# Reading a minibinder interface on a Methanimicrococcus UPF0201 protein

The target was the UPF0201 protein MmiEs2_15170 from Methanimicrococcus, possibly a single domain of it. The binder was a helical protein of 71 residues.

Target sequence: MIHAKITFSAPVYATEDSEKVKAAVSNMVNYGRPKAEEVLPESVSGANHTHEENKTASDDKNPFISDAENIKETAIAVGDLDLLSSIHYLIRKEEIIDTANTALTDGIDETGCKTFVALNKQAALMKHLSFPADTEPLGSVYLEIKAETPDELLKIIDWLTPPTKEGVPVYELKFNEL

Starting binder: SMTDKEVREELRKFHLKIGNEHLKEYGKLPIELLKKLYREKELEYKDEVGEERAIEIGEKLFEMMLPFWIN

A model of the two together, with the target as the first chain:
């Protein structure tokens, strides 16, 4: 089993309802998950400095760095690979496998062990997975996948977003084979 | 002159500033009053990007922020 740290986080700006932002995060980790197994997002005061330290790409597009003083708290969920189960399903439900592969690949940092991706925060509130075309005004739901090696990260990405033919996966990797 | 992106960022900062001030003073975000203040600010940029474009930028920002508003 690949060992990875998965983090979903979203900023809560002063004018935003914390429960709505937590719901957006919750929807991205709990969609299709049995209620007994749901992961409850936490709120931490201020901007999430963990993303600030671990992200080398798109610093000017990361509100935890560029807009930290306007963020009153962070809604956050952290876990292992199982935290990605909802995204794995939603990528297929929304028929966005190729788009998601591009986003995950583009988010890979200089180490090759981490990828960082923005998910549309408004869409997440409505239980939809979408990738923003431009920087969102009050931030996004940010997904970080941190693997131990570059090959392990690429295998996780291949599990999430395998090659497609006419939008249909050519194969599916099984979660228990990661 | 300013680009659309620069105007959008200035309007975003204004939205945050005025929203925070209204929360502190009144404990709520009065939508119709805030829309009037936002319109006044948008029009300050008419010589930068044009009146219609400044209004369009501000309205798109407002629509993206509204779903998460307090109360």
């Amino acid at each position: 089993m690949i060992h990875a740290k998965i983090t979903f986080s979203a900023p809560v700006y002063a004018t935003e309802d914390s429960e709505k932002v937590k719901a957006a995060v919750s929807n991205m980790v709990n969609y299709g998950r049995p209620k007994a197994e749901e992961v409850l997002p936490e709120s931490v005061s201020g901007a999430n400095h963990t993303h600030e330290e671990n992200k080398t790409a798109s610093d000017d597009k990361n509100p935890f760095i560029s807009d930290a003083e306007n963020i009153k708290e962070t809604a956050i969920a952290v876990g292992d690979l199982d935290l990605l189960s909802s995204i794995h399903y939603l990528i297929r439900k929304e028929e966005i496998i190729d788009t998601a592969n591009t986003a995950l690949t583009d988010g890979i940092d200089e180490t090759g062990c981490k990828t960082f991706v923005a998910l549309n925060k408004q869409a997440a509130l409505m239980k939809h997975l979408s990738f923003p075309a431009d920087t969102e005004p009050l931030g996004s739901v940010y997904l970080e996948i941190k693997a131990e090696t570059p090959d392990e990260l690429l295998k996780i990405i291949d599990w999430l977003t395998p090659p497609t033919k006419e939008g249909v996966p050519v194969y599916e990797l099984k979660f228990n084979e990661l | 002159s300013m680009t659309d992106k620069e105007v959008r960022e200035e309007l975003r900062k204004f939205h945050l500033k005025i929203g925070n001030e209204h929360l502190k003073e009144y404990g709520k975000l009065p939508i119709e009053l805030l829309k009037k203040l936002y319109r006044e600010k948008e029009l300050e940029y008419k010589d930068e990007v044009g009146e219609e474009r400044a209004i369009e930028i501000g309205e798109k920002l407002f629509e993206m922020m509204l779903p998460f508003w307090i109360n």

The site comprised the target's stretch from Tyr13 to Asp17, a loop from Thr135 to Leu138, and nearby helical residues including Lys20, Asp67, Lys121 and Gln122. The binder met it with helices 1 and 3, a loop and its C-terminal tail.

Every structure and effect on binding described here was computed, not measured. Each variant was built on, and compared with, the best design so far, called the baseline.

## 1. Position 68

Predicted affinity (p.Phe68Leu): an improvement over the starting baseline. In helix 3, Phe68 had lain against a broad target patch that included Lys20, Val21, Gln122 and Leu125. Leucine gave up much of this but kept target Glu16, Lys121 and the backbone hydrogen bond with Asp17, and reached Leu138. Binder Trp69 gained a hydrogen bond to target Thr15, while binder Leu23 lost its packing there. The smaller side chain perhaps let the tail settle better. It was carried forward.

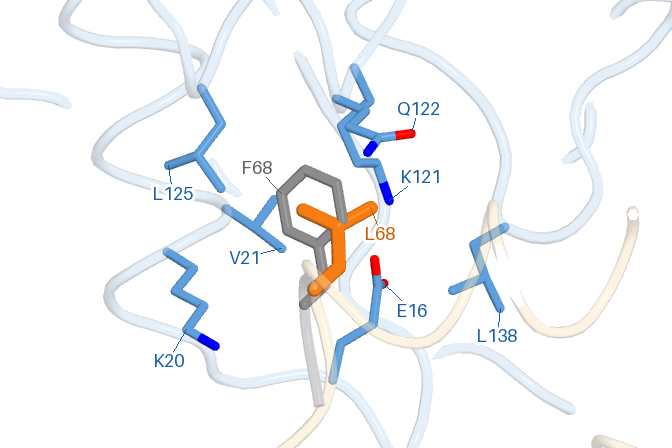
The p.Phe68Leu substitution near target Glu16, Lys121 and Leu138, with the old side chain gray, the new one orange and target residues blue. In every panel, a dashed line is a polar contact in that particular model; some don't hold up in repeat predictions, and the text doesn't count them.

## 2. Positions 20 and 23

On this prediction, p.Asn20Ala + p.Leu23Phe would make binding much weaker. Both helix 1 residues had only grazed target Ala14 and Thr15. Ala20 now met target Pro137 and Leu138, while Phe23 lay against Thr15 and Glu16. Such different neighbours suggested that the binder had shifted into a less favourable pose.

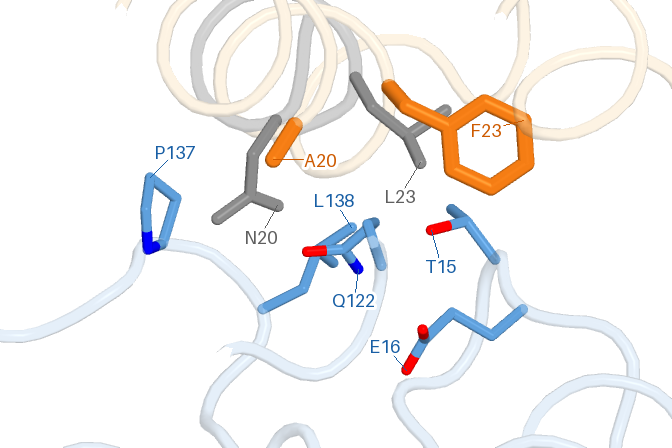
The p.Asn20Ala + p.Leu23Phe substitutions near target Thr15, Glu16, Pro137 and Leu138, with the old binder laid onto the new pose.

## 3. Position 64

For the p.Met64Lys variant, we'd expect binding to be far weaker than the baseline's. Met64, in helix 3, had rested on target Pro137. The variant could not be placed reliably, leaving no contacts to interpret, though a charged residue plausibly suited the nonpolar proline ring less well.

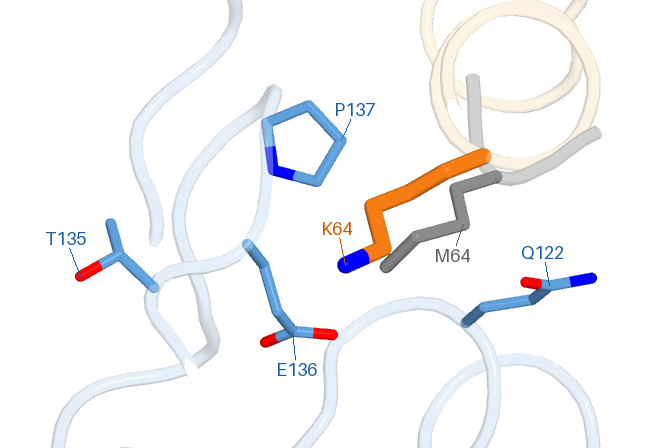
The p.Met64Lys variant laid onto the earlier design's pose, near target Glu136 and Pro137.

## 4. Positions 12 and 65

Predicted affinity (p.Arg12Gln + p.Met65Asp): a steep decline from the baseline. Arg12, in helix 1, had formed a salt bridge with target Asp67 while lying against Pro137 and hydrogen-bonding to its backbone. Binder Met65 had covered target Pro137 and Leu138. No trustworthy pose emerged. Removing the positive charge or placing a carboxylate against nonpolar surface could each have been responsible.

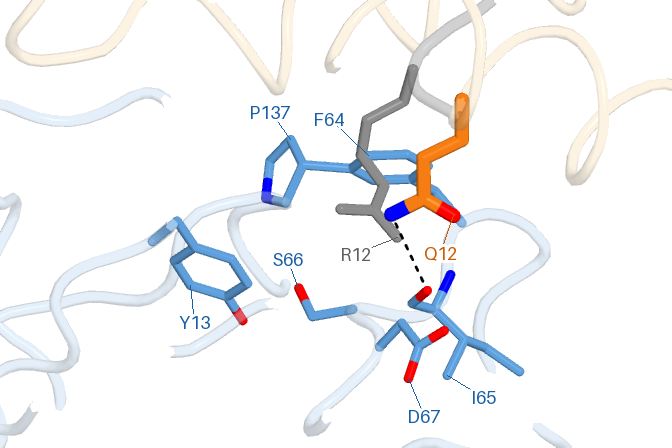
The p.Arg12Gln substitution near target Tyr13, Asp67 and Pro137.

## 5. Positions 25 and 71

On this prediction, p.Glu25Lys + p.Asn71Asp would make binding stronger. Position 25, in helix 1, made no lasting target contact either way. At the binder's C-terminus, Asn71 had just brushed target Lys20, whereas Asp71 formed a salt bridge with it. This charge pairing was the visible candidate for the gain, but neither substitution was tested alone. Both entered the baseline.

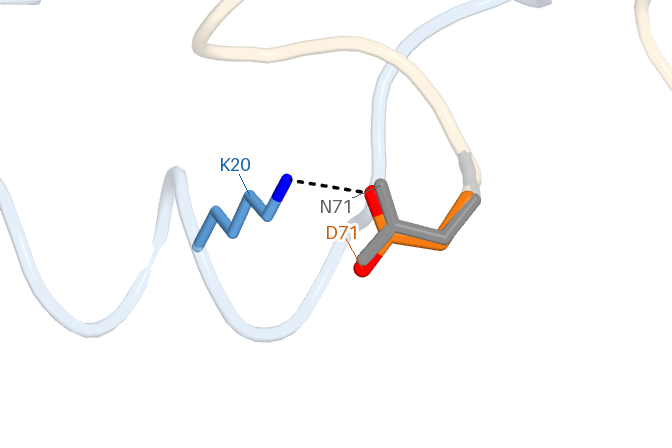
The p.Asn71Asp substitution beside target Lys20.

## 6. Position 64

For p.Met64Lys on the updated baseline, we'd expect weaker binding. Met64 had packed against target Glu136 and Pro137. This time a pose was obtained, in which lysine kept the proline contact and formed a salt bridge with Glu136. An exposed ion pair, which competes with water, apparently could not replace methionine's nonpolar packing.

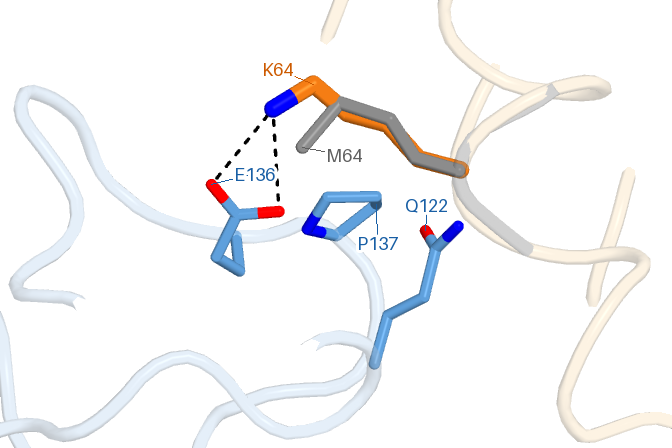
The p.Met64Lys substitution near target Gln122, Glu136 and Pro137.

## 7. Positions 12 and 61

Predicted affinity (p.Arg12His + p.Leu61Phe): a large drop from the baseline. His12 retained the contacts with target Pro137, but the salt bridge to Asp67 became a hydrogen bond. In helix 3, Phe61 sat on target Pro137 as leucine had. Meanwhile, binder Arg8 lost its hydrogen bond to the target's Thr135 backbone, and binder Met65 left the proline. Lost charge, crowding by the ring, or both may have disturbed the fit.

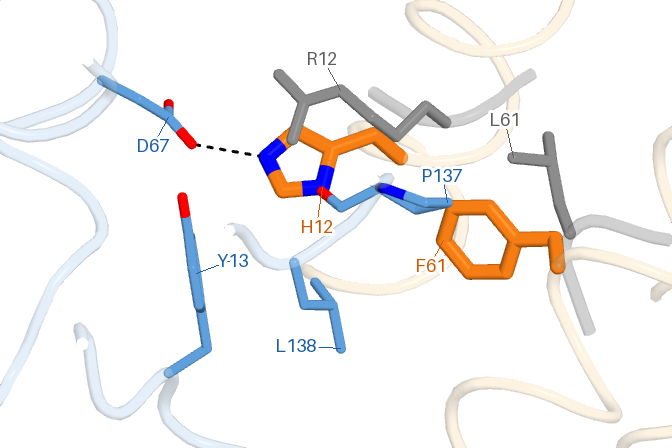
The p.Arg12His + p.Leu61Phe substitutions near target Asp67, Pro137 and Leu138.

## 8. Positions 16 and 70

On this prediction, p.Leu16Ser + p.Ile70Arg would weaken binding greatly. In helix 1, Ser16 traded leucine's packing on target Tyr13 for a hydrogen bond to target Asn70. In the tail, Arg70 preserved isoleucine's contacts with target Thr15, Glu16 and Asp17 but brought positive charge close to Lys72. Binder Arg12 also lost its backbone bond, and Asp71 its salt bridge. Either lost nonpolar packing or repulsion could have contributed.

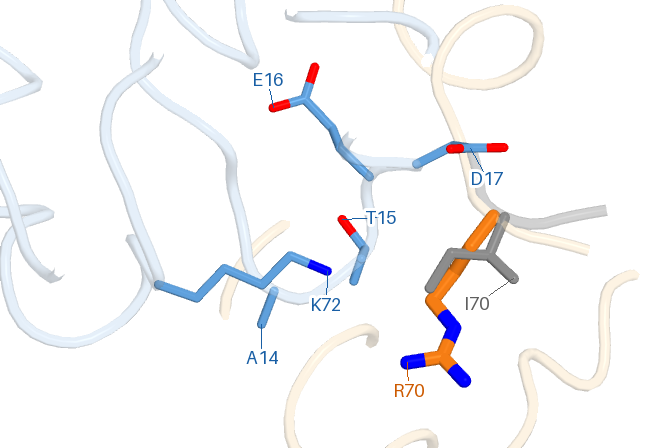
The p.Ile70Arg substitution near target Thr15, Glu16, Asp17 and Lys72.

## 9. Positions 8 and 61

For the p.Arg8His + p.Leu61Phe variant, we'd expect binding to fall far below the baseline's. The shorter His8, in helix 1, leaned on target Pro137 instead of bonding to the Thr135 backbone. Phe61 kept its proline contact, and binder Met65 again lost its own. That recurrence hinted at crowding by phenylalanine, although it was never tested alone.

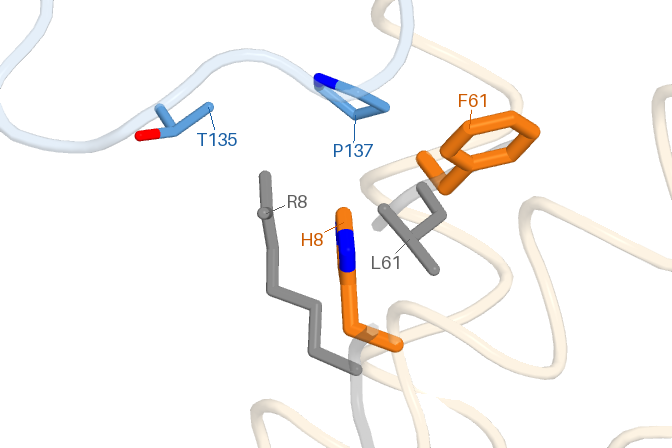
The p.Arg8His + p.Leu61Phe substitutions near target Thr135 and Pro137.

## 10. Positions 68 and 70

Predicted affinity (p.Leu68Met + p.Ile70Arg): no real departure from the baseline, which was retained. Met68 left target Leu138 but reached Lys20, Val21 and Leu125. Arg70 again approached target Lys72, and the salt bridge from binder Asp71 disappeared. Unless methionine compensated, both effects were tolerable, which cast suspicion on Ser16 in variant 8.

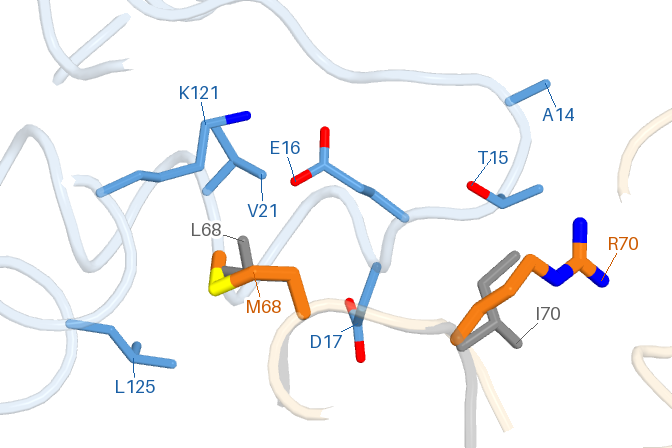
The p.Leu68Met + p.Ile70Arg substitutions near target Thr15, Glu16, Val21, Lys121 and Leu125.

## 11. Position 65

On this prediction, p.Met65Ile would make binding weaker. Isoleucine touched target Pro137 and Leu138 just as methionine had, and binder Leu16 and Leu68 even gained contacts, so the contacts did not explain the result. A β-branched side chain may have suited this part of helix 3 less well than a flexible one.

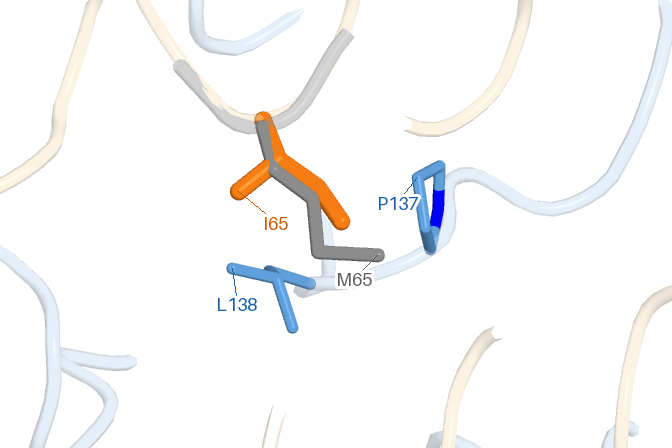
The p.Met65Ile substitution beside target Pro137 and Leu138.

## 12. Positions 12 and 67

For the p.Arg12Phe + p.Pro67Glu variant, we'd expect much weaker binding than the baseline's. Phenylalanine could not reproduce arginine's salt bridge with target Asp67. Glutamate replaced a rigid helix 3 proline whose backbone had bonded to target Lys20. The predicted placement was too uncertain to show which change mattered.

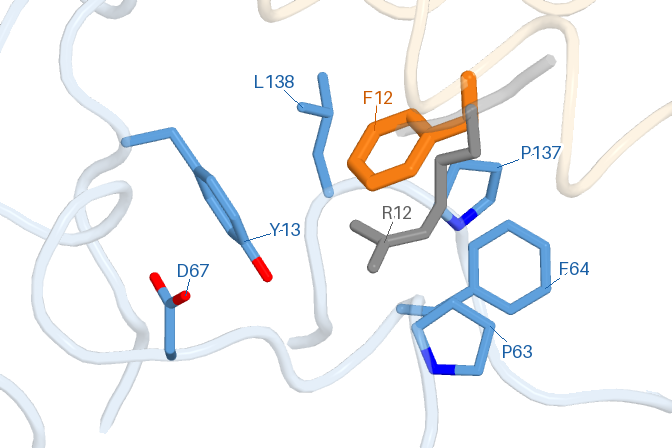
The p.Arg12Phe substitution near target Tyr13, Asp67 and Pro137.

## 13. Position 12

Predicted affinity (p.Arg12Asp): a decline from the baseline. Aspartate still touched target Pro137 but lost both the hydrogen bond to its backbone and the salt bridge with Asp67. This lone substitution supported a long, positive hydrogen-bond donor here. Because the drop was smaller than in the paired variants at this position, their second substitutions may have added to those losses.

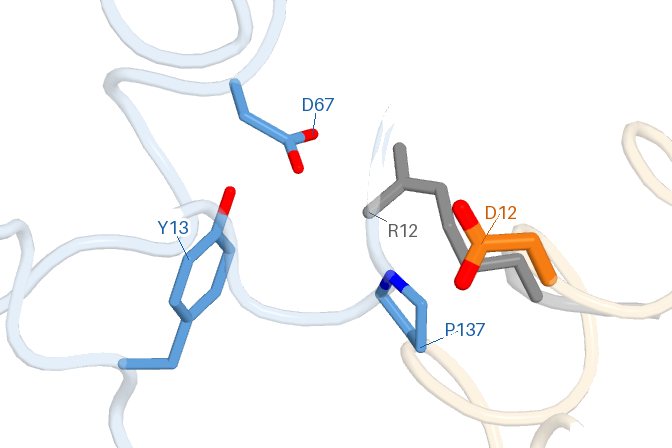
The p.Arg12Asp substitution near target Tyr13, Asp67 and Pro137.

## 14. Positions 15 and 22

On this prediction, p.His15Phe + p.His22Ala would make binding stronger. Neither helix 1 position touched the target consistently, before or after, so the contacts offered no explanation. An indirect effect was possible, since alanine favours helices and phenylalanine can improve internal packing. Both were carried forward.

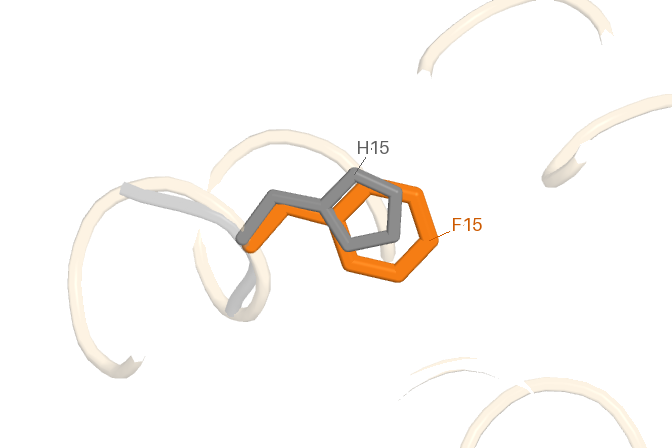
The p.His15Phe substitution, with no target residue close enough to be drawn.

## 15. Positions 29 and 67

For the p.Leu29Asn + p.Pro67Gln variant, we'd expect binding to be far weaker than the baseline's. Asn29, in a binder loop, lost leucine's packing on target Thr15. Gln67 stayed against target Gln122 but no longer made the backbone hydrogen bond to Lys20. Binder Arg8 and Met64 also lost contacts with target Thr135 and Glu136, respectively, suggesting a wider loosening that could not be assigned to either substitution.

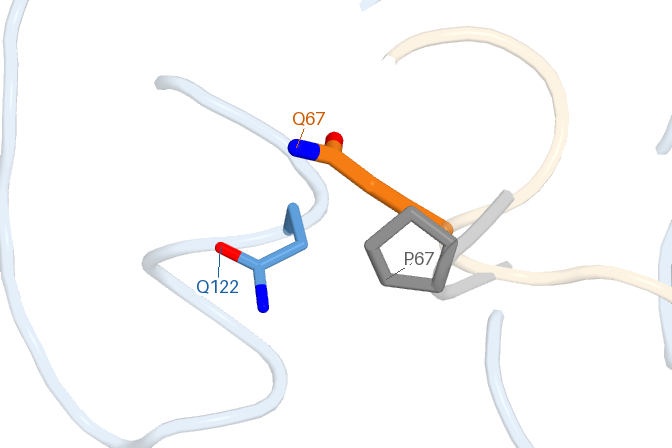
The p.Pro67Gln substitution beside target Gln122.

## 16. Positions 19 and 20

Predicted affinity (p.Gly19Ser + p.Asn20Thr): essentially no departure from the baseline. In helix 1, Ser19 skimmed target Thr15 as glycine had, while Thr20 turned a marginal contact with target Ala14 into packing. This edge of the interface seemed to tolerate small polar residues without rewarding them, and the baseline stood.

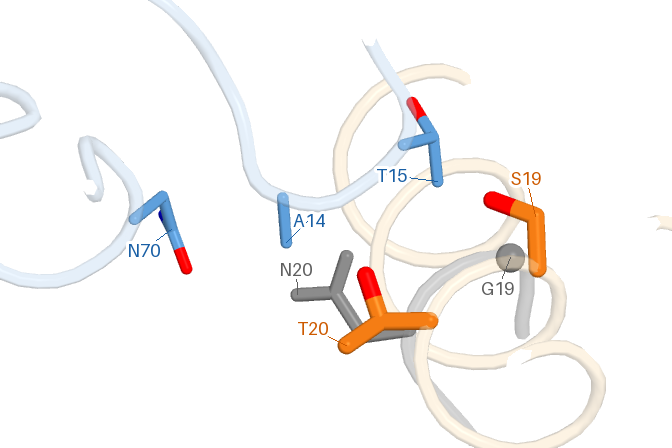
The p.Gly19Ser + p.Asn20Thr substitutions near target Ala14, Thr15 and Asn70.

## What the target wants from a binder

The best design was variant 14, carrying p.His15Phe + p.His22Ala + p.Glu25Lys + p.Phe68Leu + p.Asn71Asp. It had a confidently modelled interface and was predicted to bind far more strongly than the starting design.

Final binder: SMTDKEVREELRKFFLKIGNEALKKYGKLPIELLKKLYREKELEYKDEVGEERAIEIGEKLFEMMLPLWID

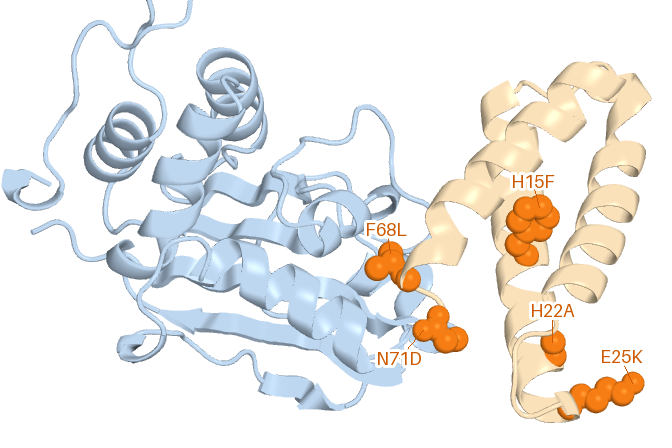
The final complex, with the target pale blue, the binder pale orange and side chains that differ from the start shown as orange spheres.

Around target Pro137 and Leu138, the predictions favoured nonpolar, nonaromatic binder side chains: Leu61, Met64 and Met65. Beside them, they favoured arginine at binder position 12, reaching target Asp67 and the Pro137 backbone. Paired variants also supported keeping binder Arg8 for the target's Thr135 backbone, Leu16 for Tyr13 and Leu29 for Thr15.

At the binder's C-terminal end, the predictions favoured leucine over phenylalanine at 68. Binder positions 67 to 70 supplied backbone hydrogen bonds to target Thr15, Asp17 and Lys20, with Pro67 and Trp69 retained throughout the improvements. An acidic residue at 71 complemented target Lys20, though its own contribution remained uncertain.

The predictions argued against lysine at binder position 64, isoleucine at 65 and aspartate at 12 and, less conclusively, against an aromatic ring at 61 or polar replacements for Leu16 and Leu29. Extra contacts counted for little when the packing and hydrogen bonds around the target's Pro137 loop were disturbed.